Biochemist: This site on Protein ApaG mixes exposed nonpolar side chains with backbone groups, hydroxyls and charges. How can a binder cover the greasy parts while giving the polar ones partners in place of water?

The target sequence is: MDVSQPRIQIQVHTKYVEEQSNPELARYIFAYIITIKNHSSESVQLLSRRWLITDANGKQISVEGDGVVGQQPFIDAGDEYTYSSGTALDTPVGVMQGQYIMHDAQGKEFVVEIEPFRLAVPNILN

The starting minibinder, 78 residues long, is: SLEERALEIFEEVVEEMSEETGDDPLKYFTEESISSIVNSVIEILSEFGDASARQLVQFFVASHLKKYGYDELFKLFQ

This is the structural model for those sequences.
Amino acid sequence: MDVSQPRIQIQVHTKYVEEQSNPELARYIFAYIITIKNHSSESVQLLSRRWLITDANGKQISVEGDGVVGQQPFIDAGDEYTYSSGTALDTPVGVMQGQYIMHDAQGKEFVVEIEPFRLAVPNILN
Amino acid sequence: SLEERALEIFEEVVEEMSEETGDDPLKYFTEESISSIVNSVIEILSEFGDASARQLVQFFVASHLKKYGYDELFKLFQ
Repeated sequence: MDVSQPRIQIQVHTKYVEEQSNPELARYIFAYIITIKNHSSESVQLLSRRWLITDANGKQISVEGDGVVGQQPFIDAGDEYTYSSGTALDTPVGVMQGQYIMHDAQGKEFVVEIEPFRLAVPNILN
Repeated sequence: SLEERALEIFEEVVEEMSEETGDDPLKYFTEESISSIVNSVIEILSEFGDASARQLVQFFVASHLKKYGYDELFKLFQ
């Protein structure tokens, strides 16, 4: 059994930002707050992110770049890192998913999957 | 107050972007749009602190500037 890859847990909180949105112009702004937990015994470093964002019409946008919010944090063993950012959808509902590219304590690259999470305007249950 | 701190964060973010772009992004904001951004982050500032609020202000500022030709800036903070 290969247990050399670090165990990383991703937790996501989302929030619709009404004040920055304009539904008449099909603009729906969402904030997300992500906590990255390092459950391994060694430090890891976050290097880059890849996002796939899908709206309710099936339109997809890909985003990738170095770091998150301009940072490439080291996350010590047993520690966590929280950051916040956002995205815009053309529809009141959509899905975000992706990957973090990280380095383990030896500098070896590994990928952490970010399971799909929903972005939705509250009370969209008609 | 949380409102004063959020406004300080907005001002810091705009100043940083001005230095990076060589432009004055504050000219694209009104008192109303600034107040809207400040109000948008108060809950996050209270619950998650200055760092998360600053990151969201960066995103909101970049999102606002997108319609003024700052598409690359918006992608950076997404």

Structural biologist: We can examine that through variants, each made from and compared with the template, the best design so far. All the structures and binding effects are computed, and only experiments could confirm them.

Biochemist: What happens with tyrosine in place of the binder's Leu56 and asparagine in place of Phe77?

Structural biologist: The pair is predicted to be strongly deleterious. Leu56 rests against target Ala31, Ser84 and Ser85, whereas tyrosine leaves the serines and reaches target Lys15. Asn77 keeps the backbone hydrogen bond to target Ser85, but binder Ser36 loses its bonds to target Glu19 and Gln20. The larger ring may shift the binder, though either replacement could be responsible.

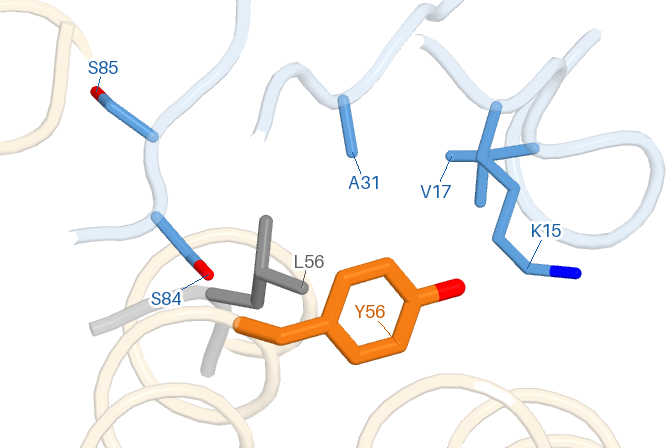
Tyrosine (orange) in place of binder Leu56 (gray), with target Lys15, Ala31, Ser84 and Ser85 (blue). Here and below, any dashes link polar atoms that lie close in one sampled model; the text follows the consensus of the predictions, so the two can differ.

Biochemist: And asparagine in place of both Ser40 and Phe48?

Structural biologist: The predicted effect is negative. In the binder's second helix, position 40 trades a hydrogen bond to target Gln20 for one to Glu19 and contact with Val17. In the following loop, Phe48 covers target Ile33, which asparagine hardly reaches. Either loss could matter.

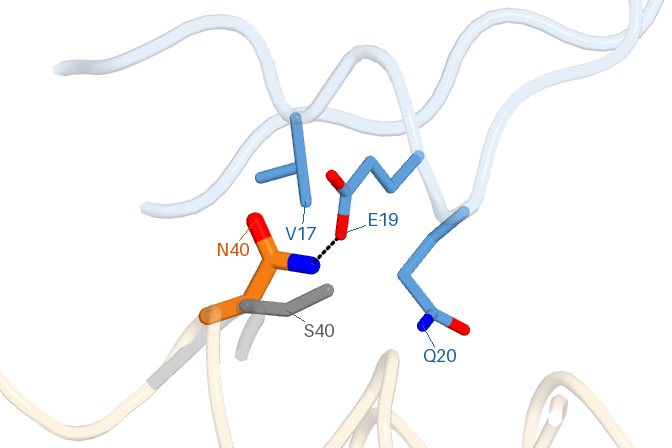
Asparagine in place of binder Ser40, with target Val17, Glu19 and Gln20.

Biochemist: What about isoleucine in place of Ser40, alone?

Structural biologist: That is expected to hurt. Isoleucine lies against target Lys15 and Glu19 but has no hydroxyl for Gln20, and binder Glu43 ends up near the like-charged target Glu19. This suggests that serine's small size and hydrogen bond are worth more than added bulk.

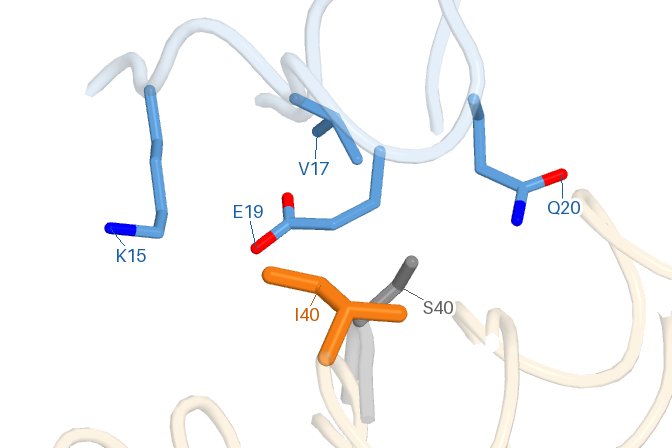
Isoleucine in place of binder Ser40, with target Lys15, Glu19 and Gln20.

Biochemist: How does asparagine in place of Gln55 fare?

Structural biologist: It is predicted to be beneficial, and this variant becomes the template. In the third helix, the shorter amide keeps the hydrogen bond to the backbone of target Ser84 while giving up packing around Val69 and Tyr83. Binder Ser52 now meets target Tyr83 and bonds to the Ser84 backbone. Perhaps removing one methylene lets this region settle more comfortably.

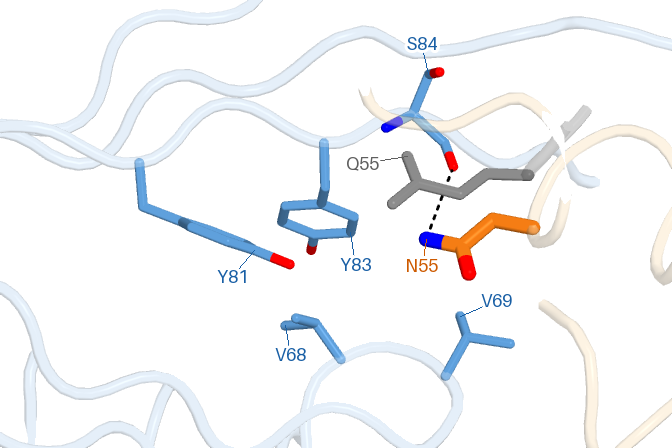
Asparagine in place of binder Gln55, with target Val69, Tyr83 and Ser84.

Biochemist: What does arginine in place of Asn39 do?

Structural biologist: It is predicted to be neutral, so the template stays. Asn39, on the second helix, only grazes target Glu19, while arginine forms a salt bridge with it. The cost of stripping water from the charges may offset that, as may the loss of binder Asn55's bond to target Ser84.

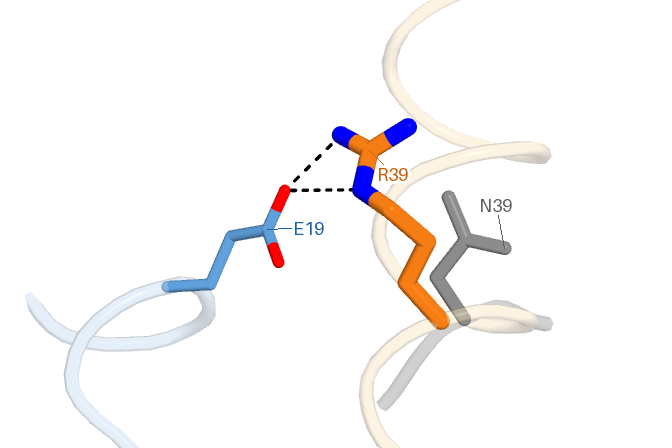
Arginine in place of binder Asn39, with target Glu19.

Biochemist: Suppose we have isoleucine in place of Ser36 and tyrosine in place of Glu47?

Structural biologist: That variant is much less likely to bind, by the model. Isoleucine touches target Glu19 but loses serine's hydrogen bonds to Gln20. Tyrosine gives up the salt bridge with target Lys15 and finds no lasting partner. The second helix thus loses two polar attachments, whose costs cannot be separated here.

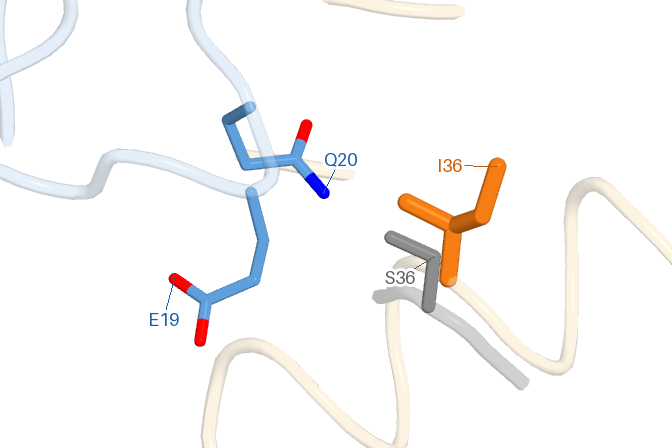
Isoleucine in place of binder Ser36, with target Glu19 and Gln20.

Biochemist: And leucine in place of Ser63?

Structural biologist: It is predicted to be tolerated, without a gain to carry forward. This third-helix serine hydrogen-bonds to target Arg27, whereas leucine leans on Arg27 and Ile29. Nonpolar contact seems roughly to repay the lost bonds.

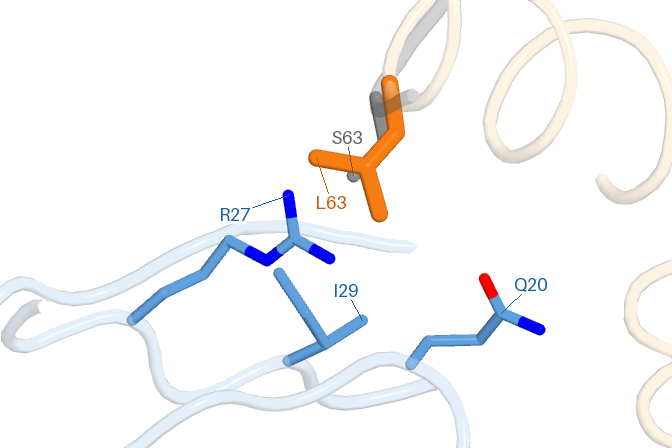
Leucine in place of binder Ser63, with target Arg27 and Ile29.

Biochemist: What about glutamate in place of Ser36, with leucine in place of Phe59?

Structural biologist: The predicted effect is strongly negative. From the third helix, Phe59 spans target Ile29, Gly86 and Thr87, but leucine reaches only Gly86. Glycine leaves a strand's backbone exposed, which plausibly suits a flat ring. Positions 36 and 40 of the binder also lose their side-chain bonds to target Gln20, so the ring may be only part of the explanation.

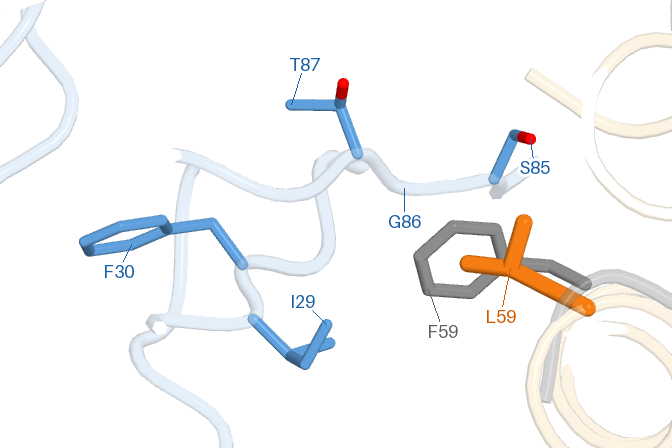
Leucine in place of binder Phe59, with target Ile29, Gly86 and Thr87.

Biochemist: Then aspartate in place of Ser36 and tyrosine in place of Ser63?

Structural biologist: Together they are predicted to be damaging. Aspartate retains only the backbone bond to target Gln20. Tyrosine spreads over target Arg27, Ile29 and Ala88 but drops the hydrogen bonds to Arg27. The added surface apparently does not make up for the combined polar losses.

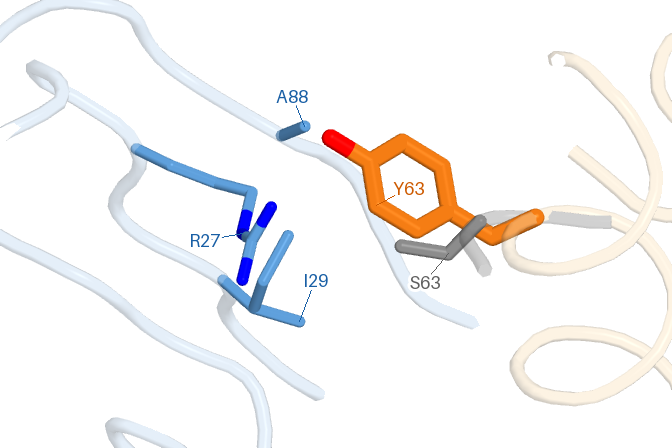
Tyrosine in place of binder Ser63, with target Arg27, Ile29 and Ala88.

Biochemist: How about tyrosine in place of Ser36 and glutamate in place of Phe77?

Structural biologist: This is expected to hurt a great deal. In the fourth helix, glutamate preserves phenylalanine's contacts with target Val69 and Ser85 and adds hydrogen bonds to the backbone of Val69 and Gly70. Tyrosine, however, loses the bonds to target Gln20 and scarcely meets it. That loss could explain the result, as could partly burying a carboxylate.

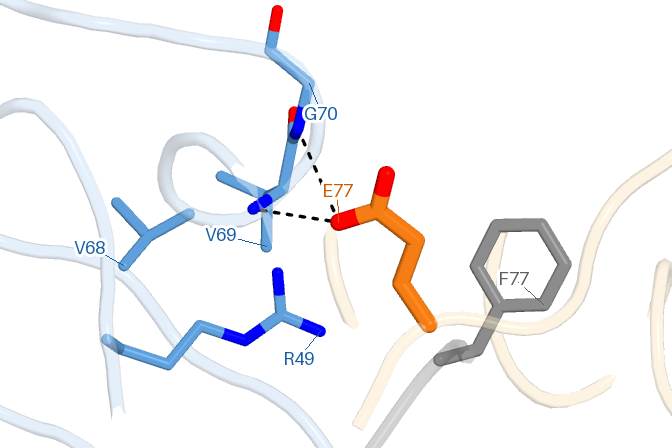
Glutamate in place of binder Phe77, with target Arg49, Val69 and Gly70.

Biochemist: What if tyrosine in place of Ser63 comes with arginine in place of Lys75?

Structural biologist: The combination is predicted to be deleterious. Tyrosine again exchanges hydrogen bonds to target Arg27 for packing. Lys75, in the fourth helix, only brushes the target, while Arg75 bonds through its backbone to target Arg49. Binder Ser52 also loses contacts with target Ser84. Both Tyr63 variants fall behind, which casts suspicion on that ring, although neither isolates it.

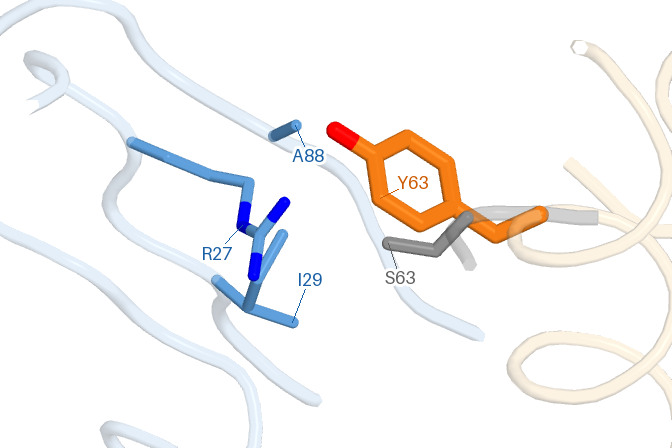
Tyrosine in place of binder Ser63, beside target Arg27, Ile29 and Ala88.

Biochemist: And tyrosine in place of Phe74?

Structural biologist: By the model, that makes the design less likely to bind. Phe74, in the fourth helix, sits against target Ala88, and tyrosine largely loses this contact. Binder Ser52 loses contacts with target Ser84 too. The added hydroxyl may be hard to accommodate in a nonpolar spot.

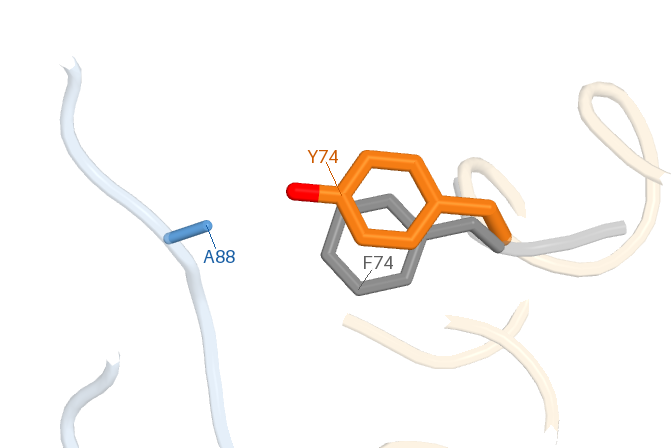
Tyrosine in place of binder Phe74, with target Ala88.

Biochemist: What about proline in place of the binder's Gly49, with arginine in place of Lys75?

Structural biologist: The pair is predicted to be advantageous, and both join Asn55 in the template. Arg75 again makes its backbone bond to target Arg49, and binder Ser36 regains a bond to the backbone of target Glu19. Neither glycine nor proline holds a contact with the target, but proline may stiffen the loop between the second and third helices. Neither replacement can be credited alone.

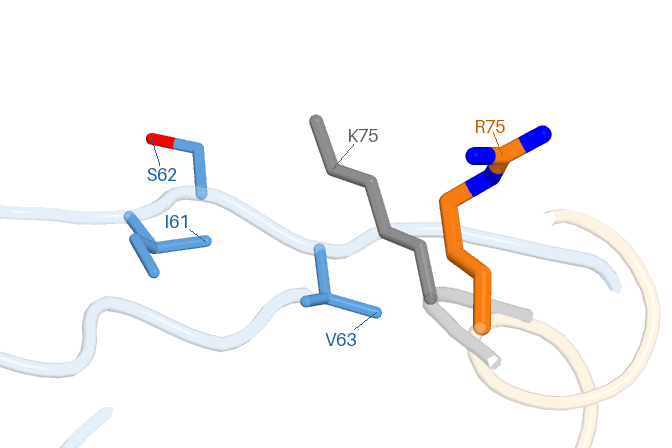
Arginine in place of binder Lys75, with target Ile61, Ser62 and Val63.

Biochemist: What follows from arginine in place of both Asn39 and Leu76?

Structural biologist: The predicted effect is neutral, and neither is kept. Arg39 pairs with target Glu19, while binder Ser36 loses its bond to that residue's backbone. Position 76, in the fourth helix, bonds to target Arg49 through the main chain, which either amino acid supplies.

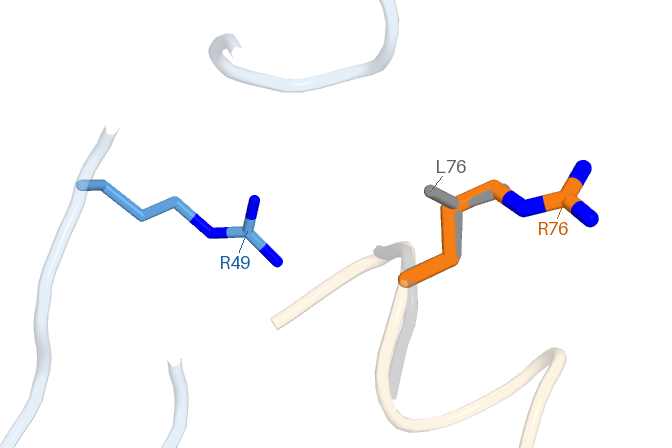
Arginine in place of binder Leu76, with target Arg49.

Biochemist: And asparagine in place of Asp50, with arginine in place of Leu76?

Structural biologist: They are expected neither to help nor to hurt, so the template stands. Loop position 50 only skims target Thr82, charged or not, and the backbone bond from position 76 to target Arg49 persists.

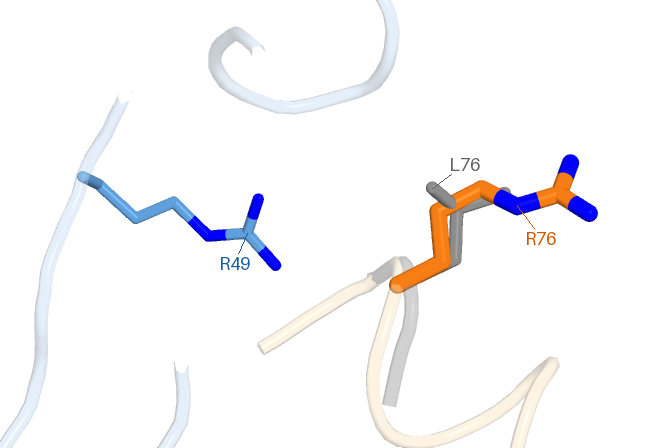
Arginine in place of binder Leu76, beside target Arg49.

Biochemist: How does threonine in place of Ser52 do?

Structural biologist: It is predicted to be tolerated but no better, and serine stays. Both bond from the loop's backbone to target Ser84, so the extra methyl group appears to matter little.

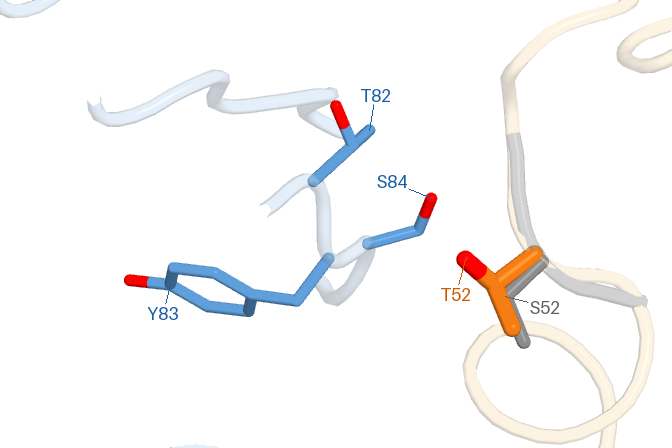
Threonine in place of binder Ser52, with target Thr82, Tyr83 and Ser84.

Biochemist: What about arginine in place of Phe60?

Structural biologist: That is predicted to be severely damaging. This third-helix ring covers target Val17 and Gln20. Arginine bonds to Gln20 and touches target Ile29, but it leaves Val17 and brings a positive charge near target Arg27. Binder Ser40 also loses its bond to Gln20. Lost nonpolar contact and charge repulsion probably both contribute.

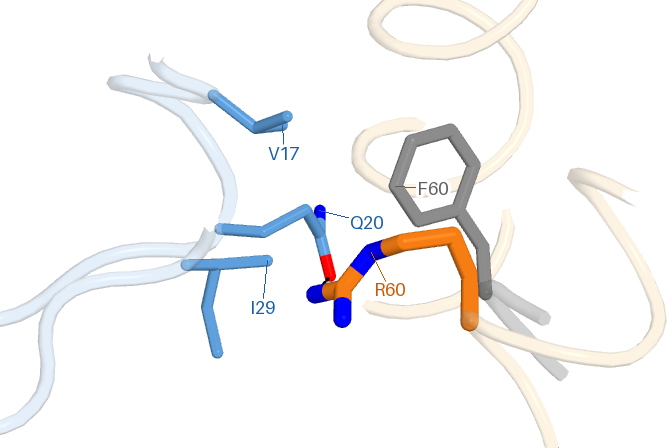
Arginine in place of binder Phe60, with target Val17, Gln20 and Ile29.

Biochemist: And arginine in place of Asn39 together with threonine in place of Ser52?

Structural biologist: By the model, this variant is about as likely to bind as the template, which is retained. Threonine keeps the backbone bond to target Ser84. The salt bridge to target Glu19 again comes with the loss of binder Ser36's bond to that residue, possibly an even trade.

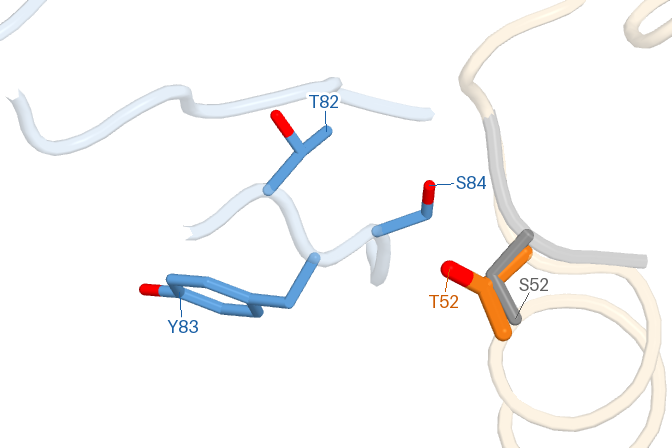
Threonine in place of binder Ser52, beside target Thr82, Tyr83 and Ser84.

Biochemist: What happens with tyrosine in place of Ser40 and tryptophan in place of Phe74?

Structural biologist: The predicted effect is large and negative. Tryptophan lies against target Thr87 and Ala88, where this template's phenylalanine makes little contact. Tyrosine reaches target Val17, Glu19 and the backbone of Glu18 but abandons Gln20, and binder Ser36 loses bonds as well. That fits a preference for serine at position 40, though tryptophan may share the blame.

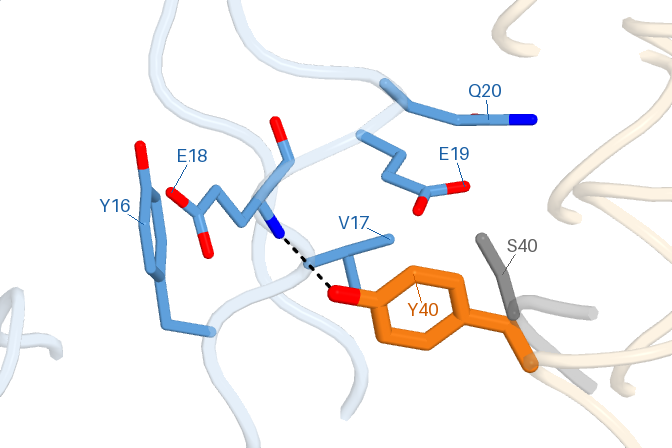
Tyrosine in place of binder Ser40, with target Val17, Glu18, Glu19 and Gln20.

Biochemist: Which design comes out best overall?

Structural biologist: The one with asparagine in place of Gln55, proline in place of Gly49 and arginine in place of Lys75. By the model, it is much more likely to bind than the starting design, and its interface is predicted with confidence.

Its sequence is: SLEERALEIFEEVVEEMSEETGDDPLKYFTEESISSIVNSVIEILSEFPDASARNLVQFFVASHLKKYGYDELFRLFQ

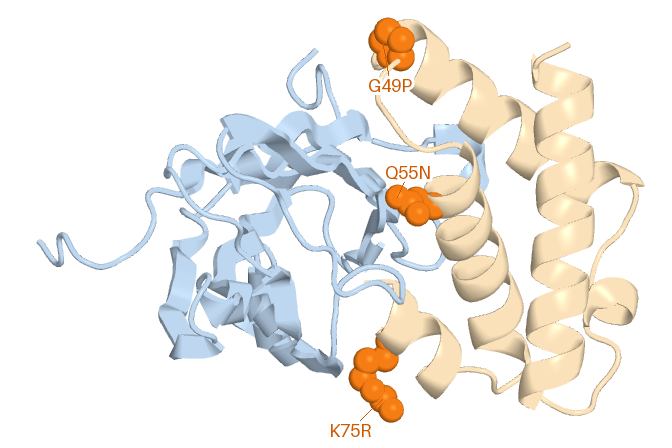
The final complex, with the target pale blue, the binder pale orange and the side chains that differ from the start as orange spheres.

Biochemist: So what does this target want from a binder?

Structural biologist: The predictions favor aromatic packing bordered by small polar side chains. Binder Phe60 covers target Val17 and Gln20, binder Phe59 lies across target Ile29 and the strand from Ser85 to Thr87, and binder Phe48 meets target His13, Lys15 and Ile33. The evidence is clearest for Phe60, the only one of these replaced alone.

Around them, the model prefers serines at binder positions 36 and 40 for target Gln20, and a short amide at 55 for the backbone of target Ser84. The best design also pairs binder Glu47 with target Lys15, keeps phenylalanine at 74, and carries Pro49 together with Arg75. Its residues 75 to 78 use their backbone to hold target Arg49 and Ser85.

The predictions argue against larger side chains at binder position 40 and probably 36, a positive charge at 60 near target Arg27, and tyrosine at 74 or perhaps 63. An added salt bridge to target Glu19 brings no predicted gain, so weigh each new contact against those it displaces.